Engineer: The target is ribose 5-phosphate isomerase B from the Bacteroidota/Chlorobiota group: MGVEFRTAGQADTPPPKPTGPRKVAIGSDHGGFALKAELTPFLESLGWAVHDVGTHSEESCDYPDFAYATARMVADGRARLGIMIDGAGLGSAMVCNKVYRIRAASPYNEFTAWNARAHNDANVLTLGSRTLGIEVCKSIVRVFLETDFEGGRHAKRVGKISDVDEAYRGKQ

The starting design is a 65-residue minibinder: MDVKALEDLIMLRAHSNKWTYDEAAEHLKKETKKLRAKGDLKLAKIYQEAYEIFVRKAEEKRRRQ

Here is the predicted structure of the unmutated complex.
Amino acid sequence: MGVEFRTAGQADTPPPKPTGPRKVAIGSDHGGFALKAELTPFLESLGWAVHDVGTHSEESCDYPDFAYATARMVADGRARLGIMIDGAGLGSAMVCNKVYRIRAASPYNEFTAWNARAHNDANVLTLGSRTLGIEVCKSIVRVFLETDFEGGRHAKRVGKISDVDEAYRGKQ
Amino acid sequence: MDVKALEDLIMLRAHSNKWTYDEAAEHLKKETKKLRAKGDLKLAKIYQEAYEIFVRKAEEKRRRQ
Repeated sequence: MGVEFRTAGQADTPPPKPTGPRKVAIGSDHGGFALKAELTPFLESLGWAVHDVGTHSEESCDYPDFAYATARMVADGRARLGIMIDGAGLGSAMVCNKVYRIRAASPYNEFTAWNARAHNDANVLTLGSRTLGIEVCKSIVRVFLETDFEGGRHAKRVGKISDVDEAYRGKQ
Repeated sequence: MDVKALEDLIMLRAHSNKWTYDEAAEHLKKETKKLRAKGDLKLAKIYQEAYEIFVRKAEEKRRRQ
């Protein structure tokens, strides 16, 4: 079965900047719950309204449920950006990337957090609570939330990510 | 957490567990009870509202069959 591609949007025109209040959706499974609790006041201190989609305790749960809820907040325009935390952050990124219009990234330092926003226009960040210390996580989330997409040549490449997504939407 | 986010979460969970809407509602009813017992009344209200949504979904499905 061949893949159909649509022309990317105007490659040299940056996407419109997000509008509305500074709101970030945050989610976790049980393994990320403590880290989410530590990050929430930090995010608020940066001037972001935080919308916590759960989990709400350390009781065992399935990370895909909360990754999906986090991604839906962003995809539906109810949060500007999203943060999802599980043990390694990788499975959550996979789930988020199945949601239409979501580009999730799993940065592991300031540079990768910056690149996810500046060059990839990522709108959901995933973190691993078992792989990253709290100070590294604070550094990552600060950079992610404060970095704008640069547009230009990067818009053309991000458009190709969108083209792949569109080519497979609704196909089985 | 708000009711829309919870609805989205429960829809996925119901799909994965092959729950009917009535079973999803029962799950939400049990969780509401736990939250009230813990004194988390704000979250319990949100879960109660989601419960009502899934009760309505179940009724609507029966009406169309």

How does it sit?

Analyst: It has no reliably predicted position on the target. All structures and binding changes here are computed by a model, not measured.

Engineer: The first trial is p.Asp2Thr/p.Leu9Gln, in the binder's opening loop and first helix. Neither residue has known contacts.

Analyst: It scores below the start, which remains the reference. The placement is still uncertain, so contacts cannot explain the drop.

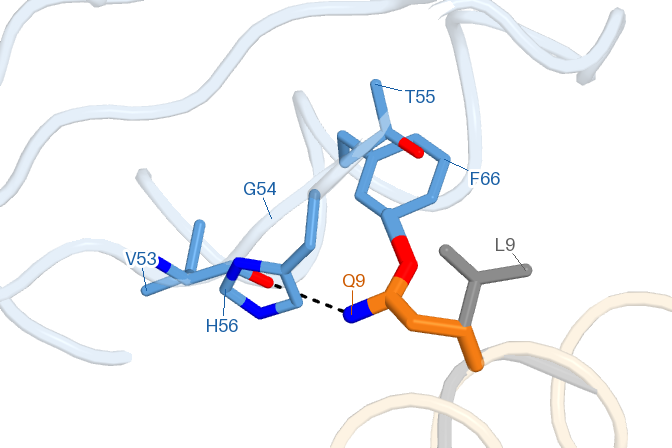
Mutation p.Leu9Gln near target Val53, His56 and Phe66, with the old side chain gray, the new orange and target residues blue. Only one of the repeated predictions is pictured each time, with dashes for its possible hydrogen bonds; the text goes by what most predictions agree on, which may be fewer bonds.

Engineer: What about p.Ala5Ser/p.Leu12Tyr, both in the first helix and also without known partners?

Analyst: This is predicted to boost binding greatly and becomes the reference. Ser5 hydrogen-bonds to the target's His51 and Arg78, while Tyr12 lies against its helical Pro64, Asp65 and Tyr68. A polar anchor and a broad ring may settle the helix, though neither can be credited alone.

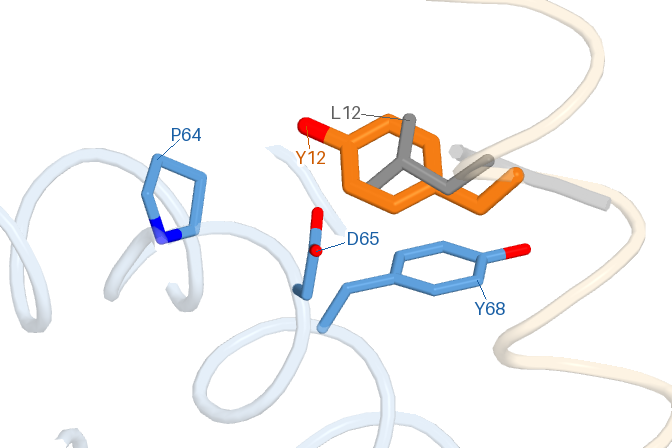
Mutation p.Leu12Tyr with target Pro64, Asp65 and Tyr68.

Engineer: Binder Asp2 now touches target His51 and forms a salt bridge with Arg78. How does p.Asp2Gln fare?

Analyst: It is far inferior by the score, with no dependable pose. Neutral glutamine cannot form that salt bridge, which probably helps hold the binder's N-terminus.

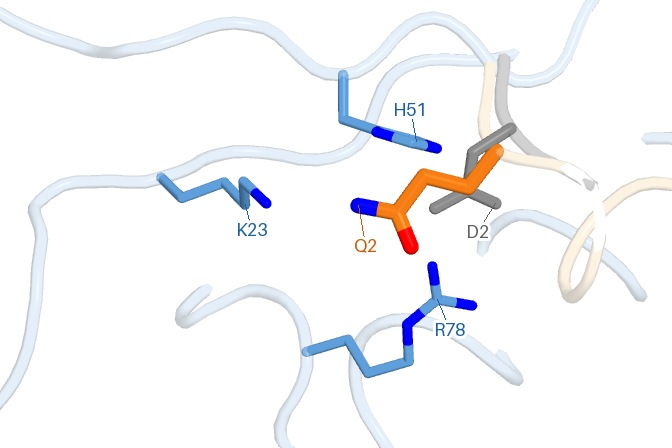
Mutation p.Asp2Gln on the reference pose, with target His51 and Arg78.

Engineer: Next is p.Met11Leu/p.Tyr12Leu. Binder Met11 has no consistent partner, and Tyr12 covers target Pro64, Asp65 and Tyr68.

Analyst: The pair scores far below the reference. Leu11 reaches target Val3 and Leu12 meets Phe5 and Tyr68, but position 12 leaves Pro64 and Asp65, and binder Leu9 leaves target Ala69. Leucine may be too small to replace the ring.

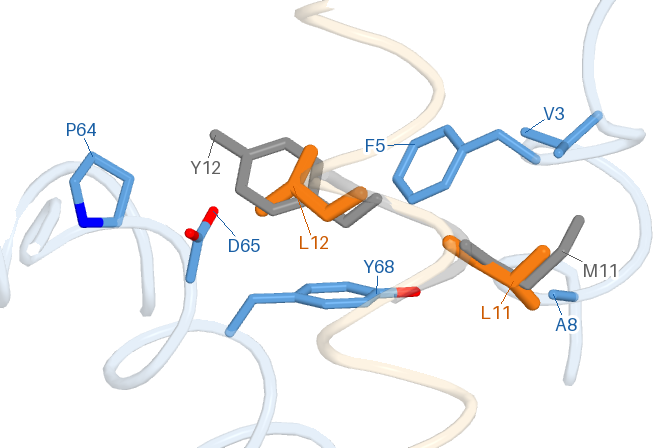
Mutations p.Met11Leu/p.Tyr12Leu with target Val3, Phe5, Pro64, Asp65 and Tyr68.

Engineer: And p.Arg13His/p.Val55Leu? Binder Arg13 makes a salt bridge from the first helix to target Asp65, while Val55, in the third, makes no lasting contact.

Analyst: Together they are predicted to diminish binding sharply, and the pose becomes uncertain. I suspect the lost charge, but this trial cannot separate the mutations.

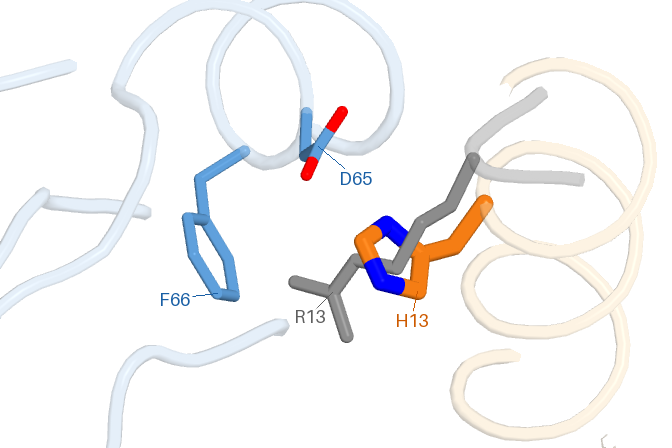
Mutation p.Arg13His with target Asp65 and Phe66.

Engineer: Consider p.Arg13Asn/p.Tyr47His. Besides the bridging arginine, it changes a third-helix tyrosine that only grazes target His56.

Analyst: That scores far lower, without a trustworthy placement. Short, neutral asparagine cannot reproduce the bridge to target Asp65, though His47 may also contribute.

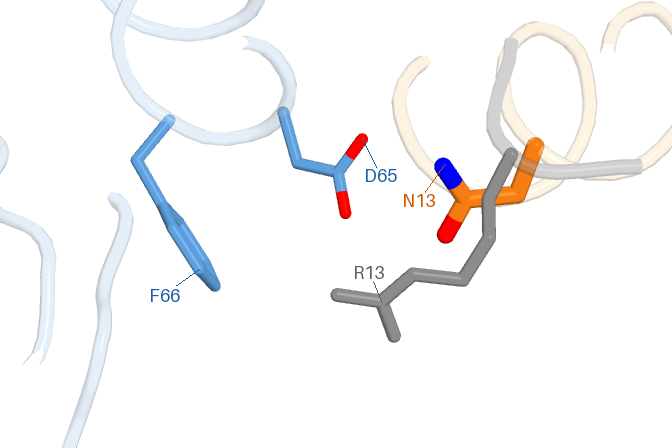
Mutation p.Arg13Asn beside target Asp65 and Phe66.

Engineer: What does p.Arg13His do alone to that pairing with target Asp65?

Analyst: It is predicted to diminish binding greatly, again leaving no clear pose. This mutation suffices for a large loss, probably because histidine is shorter and mostly uncharged.

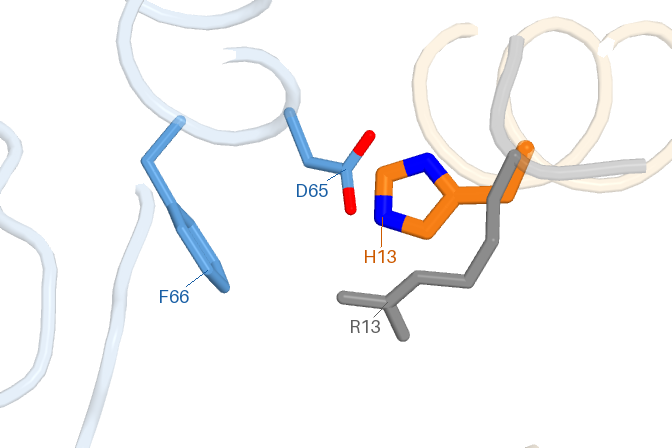
The single mutation p.Arg13His with target Asp65 and Phe66.

Engineer: Take p.Lys4Leu/p.Tyr12Trp. Binder Lys4 rests against target Arg78, near the like-charged Arg72, and Tyr12 lies on the Pro64 to Tyr68 patch.

Analyst: By the score it is much inferior, and its placement is unresolved. Any relief from charge repulsion is not enough. Tryptophan may be too bulky, or the lysine's packing may matter.

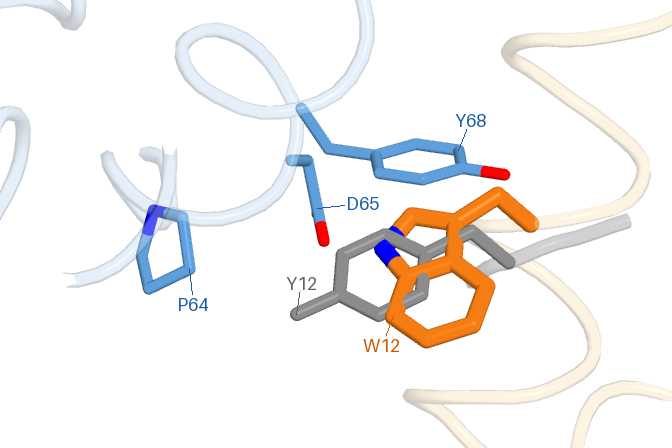
Mutation p.Tyr12Trp with target Pro64, Asp65 and Tyr68.

Engineer: Binder Leu43, in the third helix, leans on target His56. What follows from p.Leu43Pro?

Analyst: It scores far below the reference and yields no reliable pose. Proline lacks leucine's reach and a backbone hydrogen-bond donor, so it could both lose the contact and distort the helix.

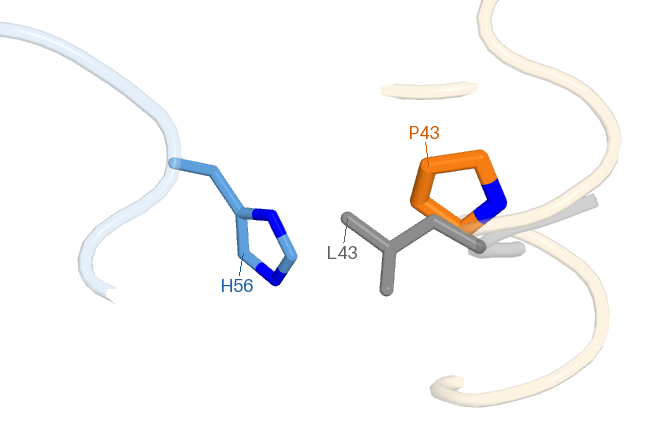
Mutation p.Leu43Pro with target His56.

Engineer: Then p.Leu9Ile, where the binder's leucine nestles against target Asp65, Phe66 and Ala69?

Analyst: It scores far above the reference and takes its place. Ile9 keeps the same partners, while binder Ser5 gains packing on target Val53 and loses its hydrogen bond to His51. Isoleucine's branching may fit this largely hydrophobic patch better, but the contacts do not explain so large a gain.

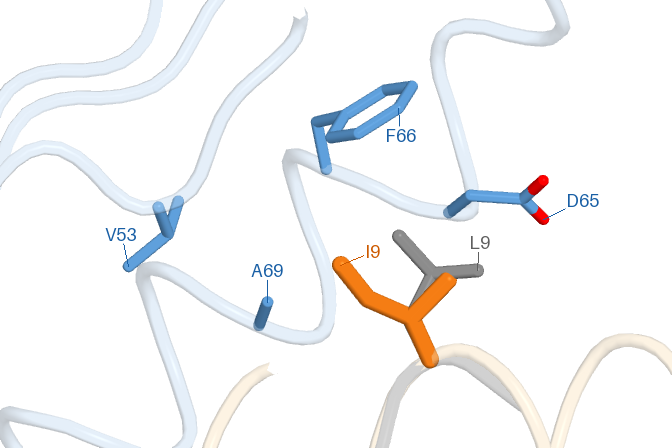
Mutation p.Leu9Ile with target Val53, Asp65, Phe66 and Ala69.

Engineer: In this reference, binder Tyr12 touches target Phe5 as well as Pro64, Asp65 and Tyr68. How about p.Tyr12Phe?

Analyst: Binding is predicted to diminish. Phe12 keeps the helical partners but misses Phe5. Binder Met11 also loses target Val3 and Phe5, and binder Ala14 loses Val3. The hydroxyl may help hold the target's N-terminal segment against the binder.

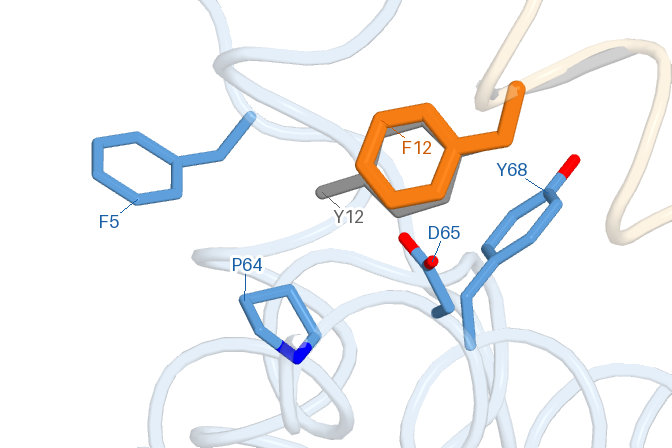
Mutation p.Tyr12Phe with target Phe5, Pro64, Asp65 and Tyr68.

Engineer: With Ile9 in place, binder Arg13 still bridges to target Asp65. What does p.Arg13His give here?

Analyst: It is far inferior by the score. His13 touches and hydrogen-bonds to Asp65, which apparently cannot replace the charge pair. Binder Asp8 also stops packing against target Arg72, and binder Met11 loses target Val3 and Phe5.

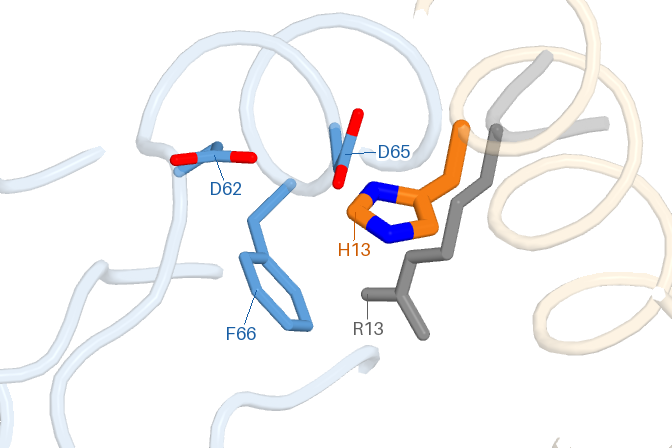
Mutation p.Arg13His with target Asp62, Asp65 and Phe66.

Engineer: How about p.Asp2Tyr, replacing the binder aspartate that contacts target His51 and pairs with Arg78?

Analyst: It scores below the reference. Tyr2 retains His51, but the salt bridge is gone. Binder Arg13 gains packing on target Asp65, while binder Met11 and Tyr12 let go of the target's N-terminal segment. As with glutamine, the missing negative charge is a plausible cause.

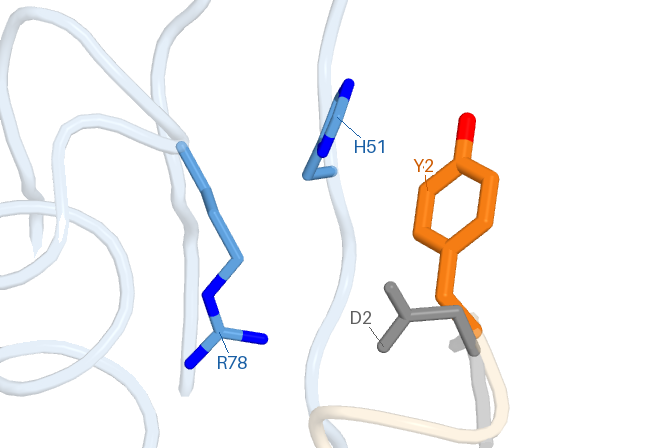
Mutation p.Asp2Tyr with target His51 and Arg78.

Engineer: Binder His15, in the first helix, lies against target Phe5. And p.His15Leu?

Analyst: That is inferior by the score. Leu15 finds no stable partner, and although binder Arg13 adds packing on target Asp65, binder Met11 and Tyr12 again lose the N-terminal segment. A flat ring may hold Phe5 better than leucine does.

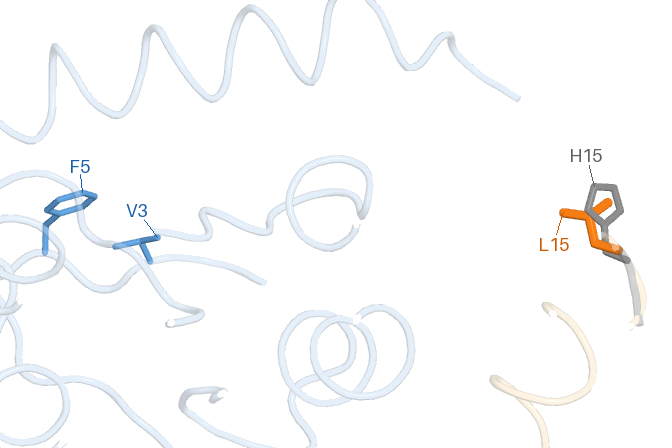
Mutation p.His15Leu with target Val3 and Phe5.

Engineer: Now p.Met1Trp. The binder's Met1 makes a backbone hydrogen bond with target Asp52, in a strand, and rests on Val53 and His56.

Analyst: It is predicted to diminish binding severely, and no pose is convincing. Tryptophan has the same backbone, so its rigid bulk probably fits poorly where flexible methionine lies.

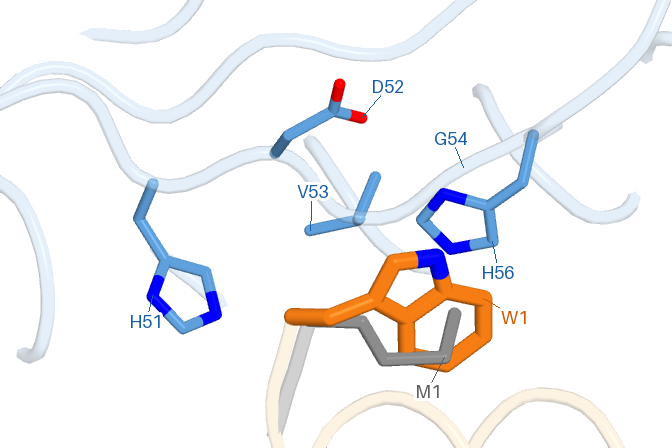
Mutation p.Met1Trp on the reference pose, with target His51, Asp52, Val53 and His56.

Engineer: What of p.Met11Leu/p.Arg13His? Binder Met11 covers target Val3 and Phe5, and Arg13 pairs with Asp65.

Analyst: This scores far below the reference. Leu11 holds no regular contact, and His13 only hydrogen-bonds to target Asp65. Binder Ser5 regains its bond to target His51, but binder Asp8 loses packing on target Arg72. His13 alone is already costly, so Leu11's share is unclear.

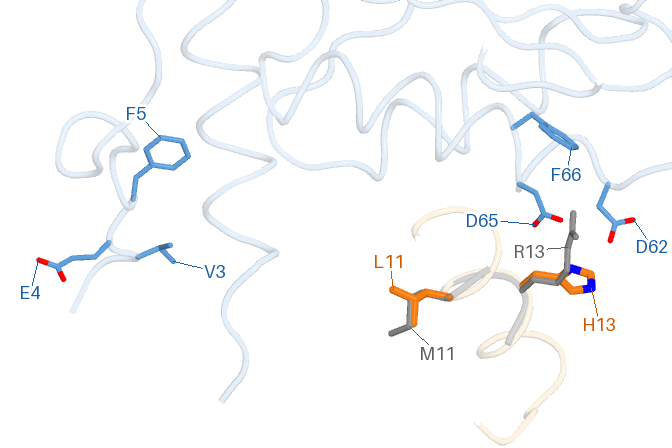
Mutations p.Met11Leu/p.Arg13His with target Val3, Phe5, Asp62 and Asp65.

Engineer: Which design is best overall?

Analyst: The one carrying p.Ala5Ser/p.Leu9Ile/p.Leu12Tyr, which scores far above the start and has a confidently predicted interface: MDVKSLEDIIMYRAHSNKWTYDEAAEHLKKETKKLRAKGDLKLAKIYQEAYEIFVRKAEEKRRRQ

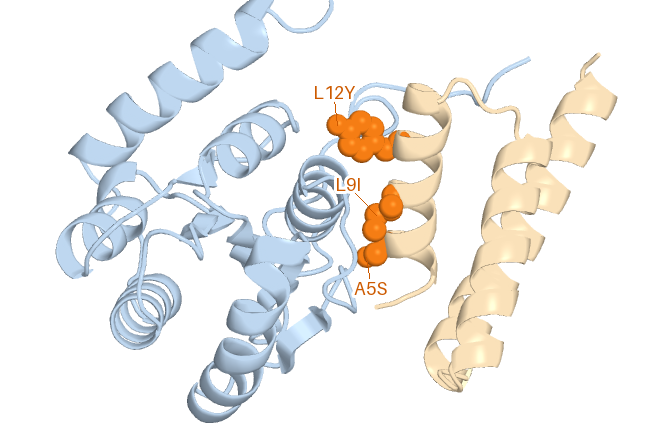
The final complex, target pale blue and binder pale orange, with side chains that differ from the start as orange spheres.

Engineer: So what does this target want from a binder?

Analyst: The predictions favor a helix laid along the target's Pro64 to Arg72 stretch, with isoleucine at binder position 9 against Phe66 and Ala69, and tyrosine at 12 between Phe5, Pro64 and Tyr68. Complementary charges flank that core: binder Arg13 for target Asp65, and binder Asp2 and Asp8 for target Arg78, with Asp8 also reaching Arg72. Small Ser5 sits against target Val53, though neither it nor Asp8 is tested alone.

At the edges, they favor a flexible methionine at binder position 1 and leucine at 43, both against target His56. Binder Met11 and His15 hold the target's Val3 to Phe5 segment, helped by a backbone hydrogen bond from binder Trp19 and a salt bridge from binder Arg64 to target Glu4.

They disfavor removing the charge at binder position 2 or 13, even when the replacement keeps a contact. They also count against tryptophan at 1, phenylalanine at 12, leucine at 15 and proline at 43. Leucine and tryptophan at 12 look unpromising too, though each appears only alongside another mutation.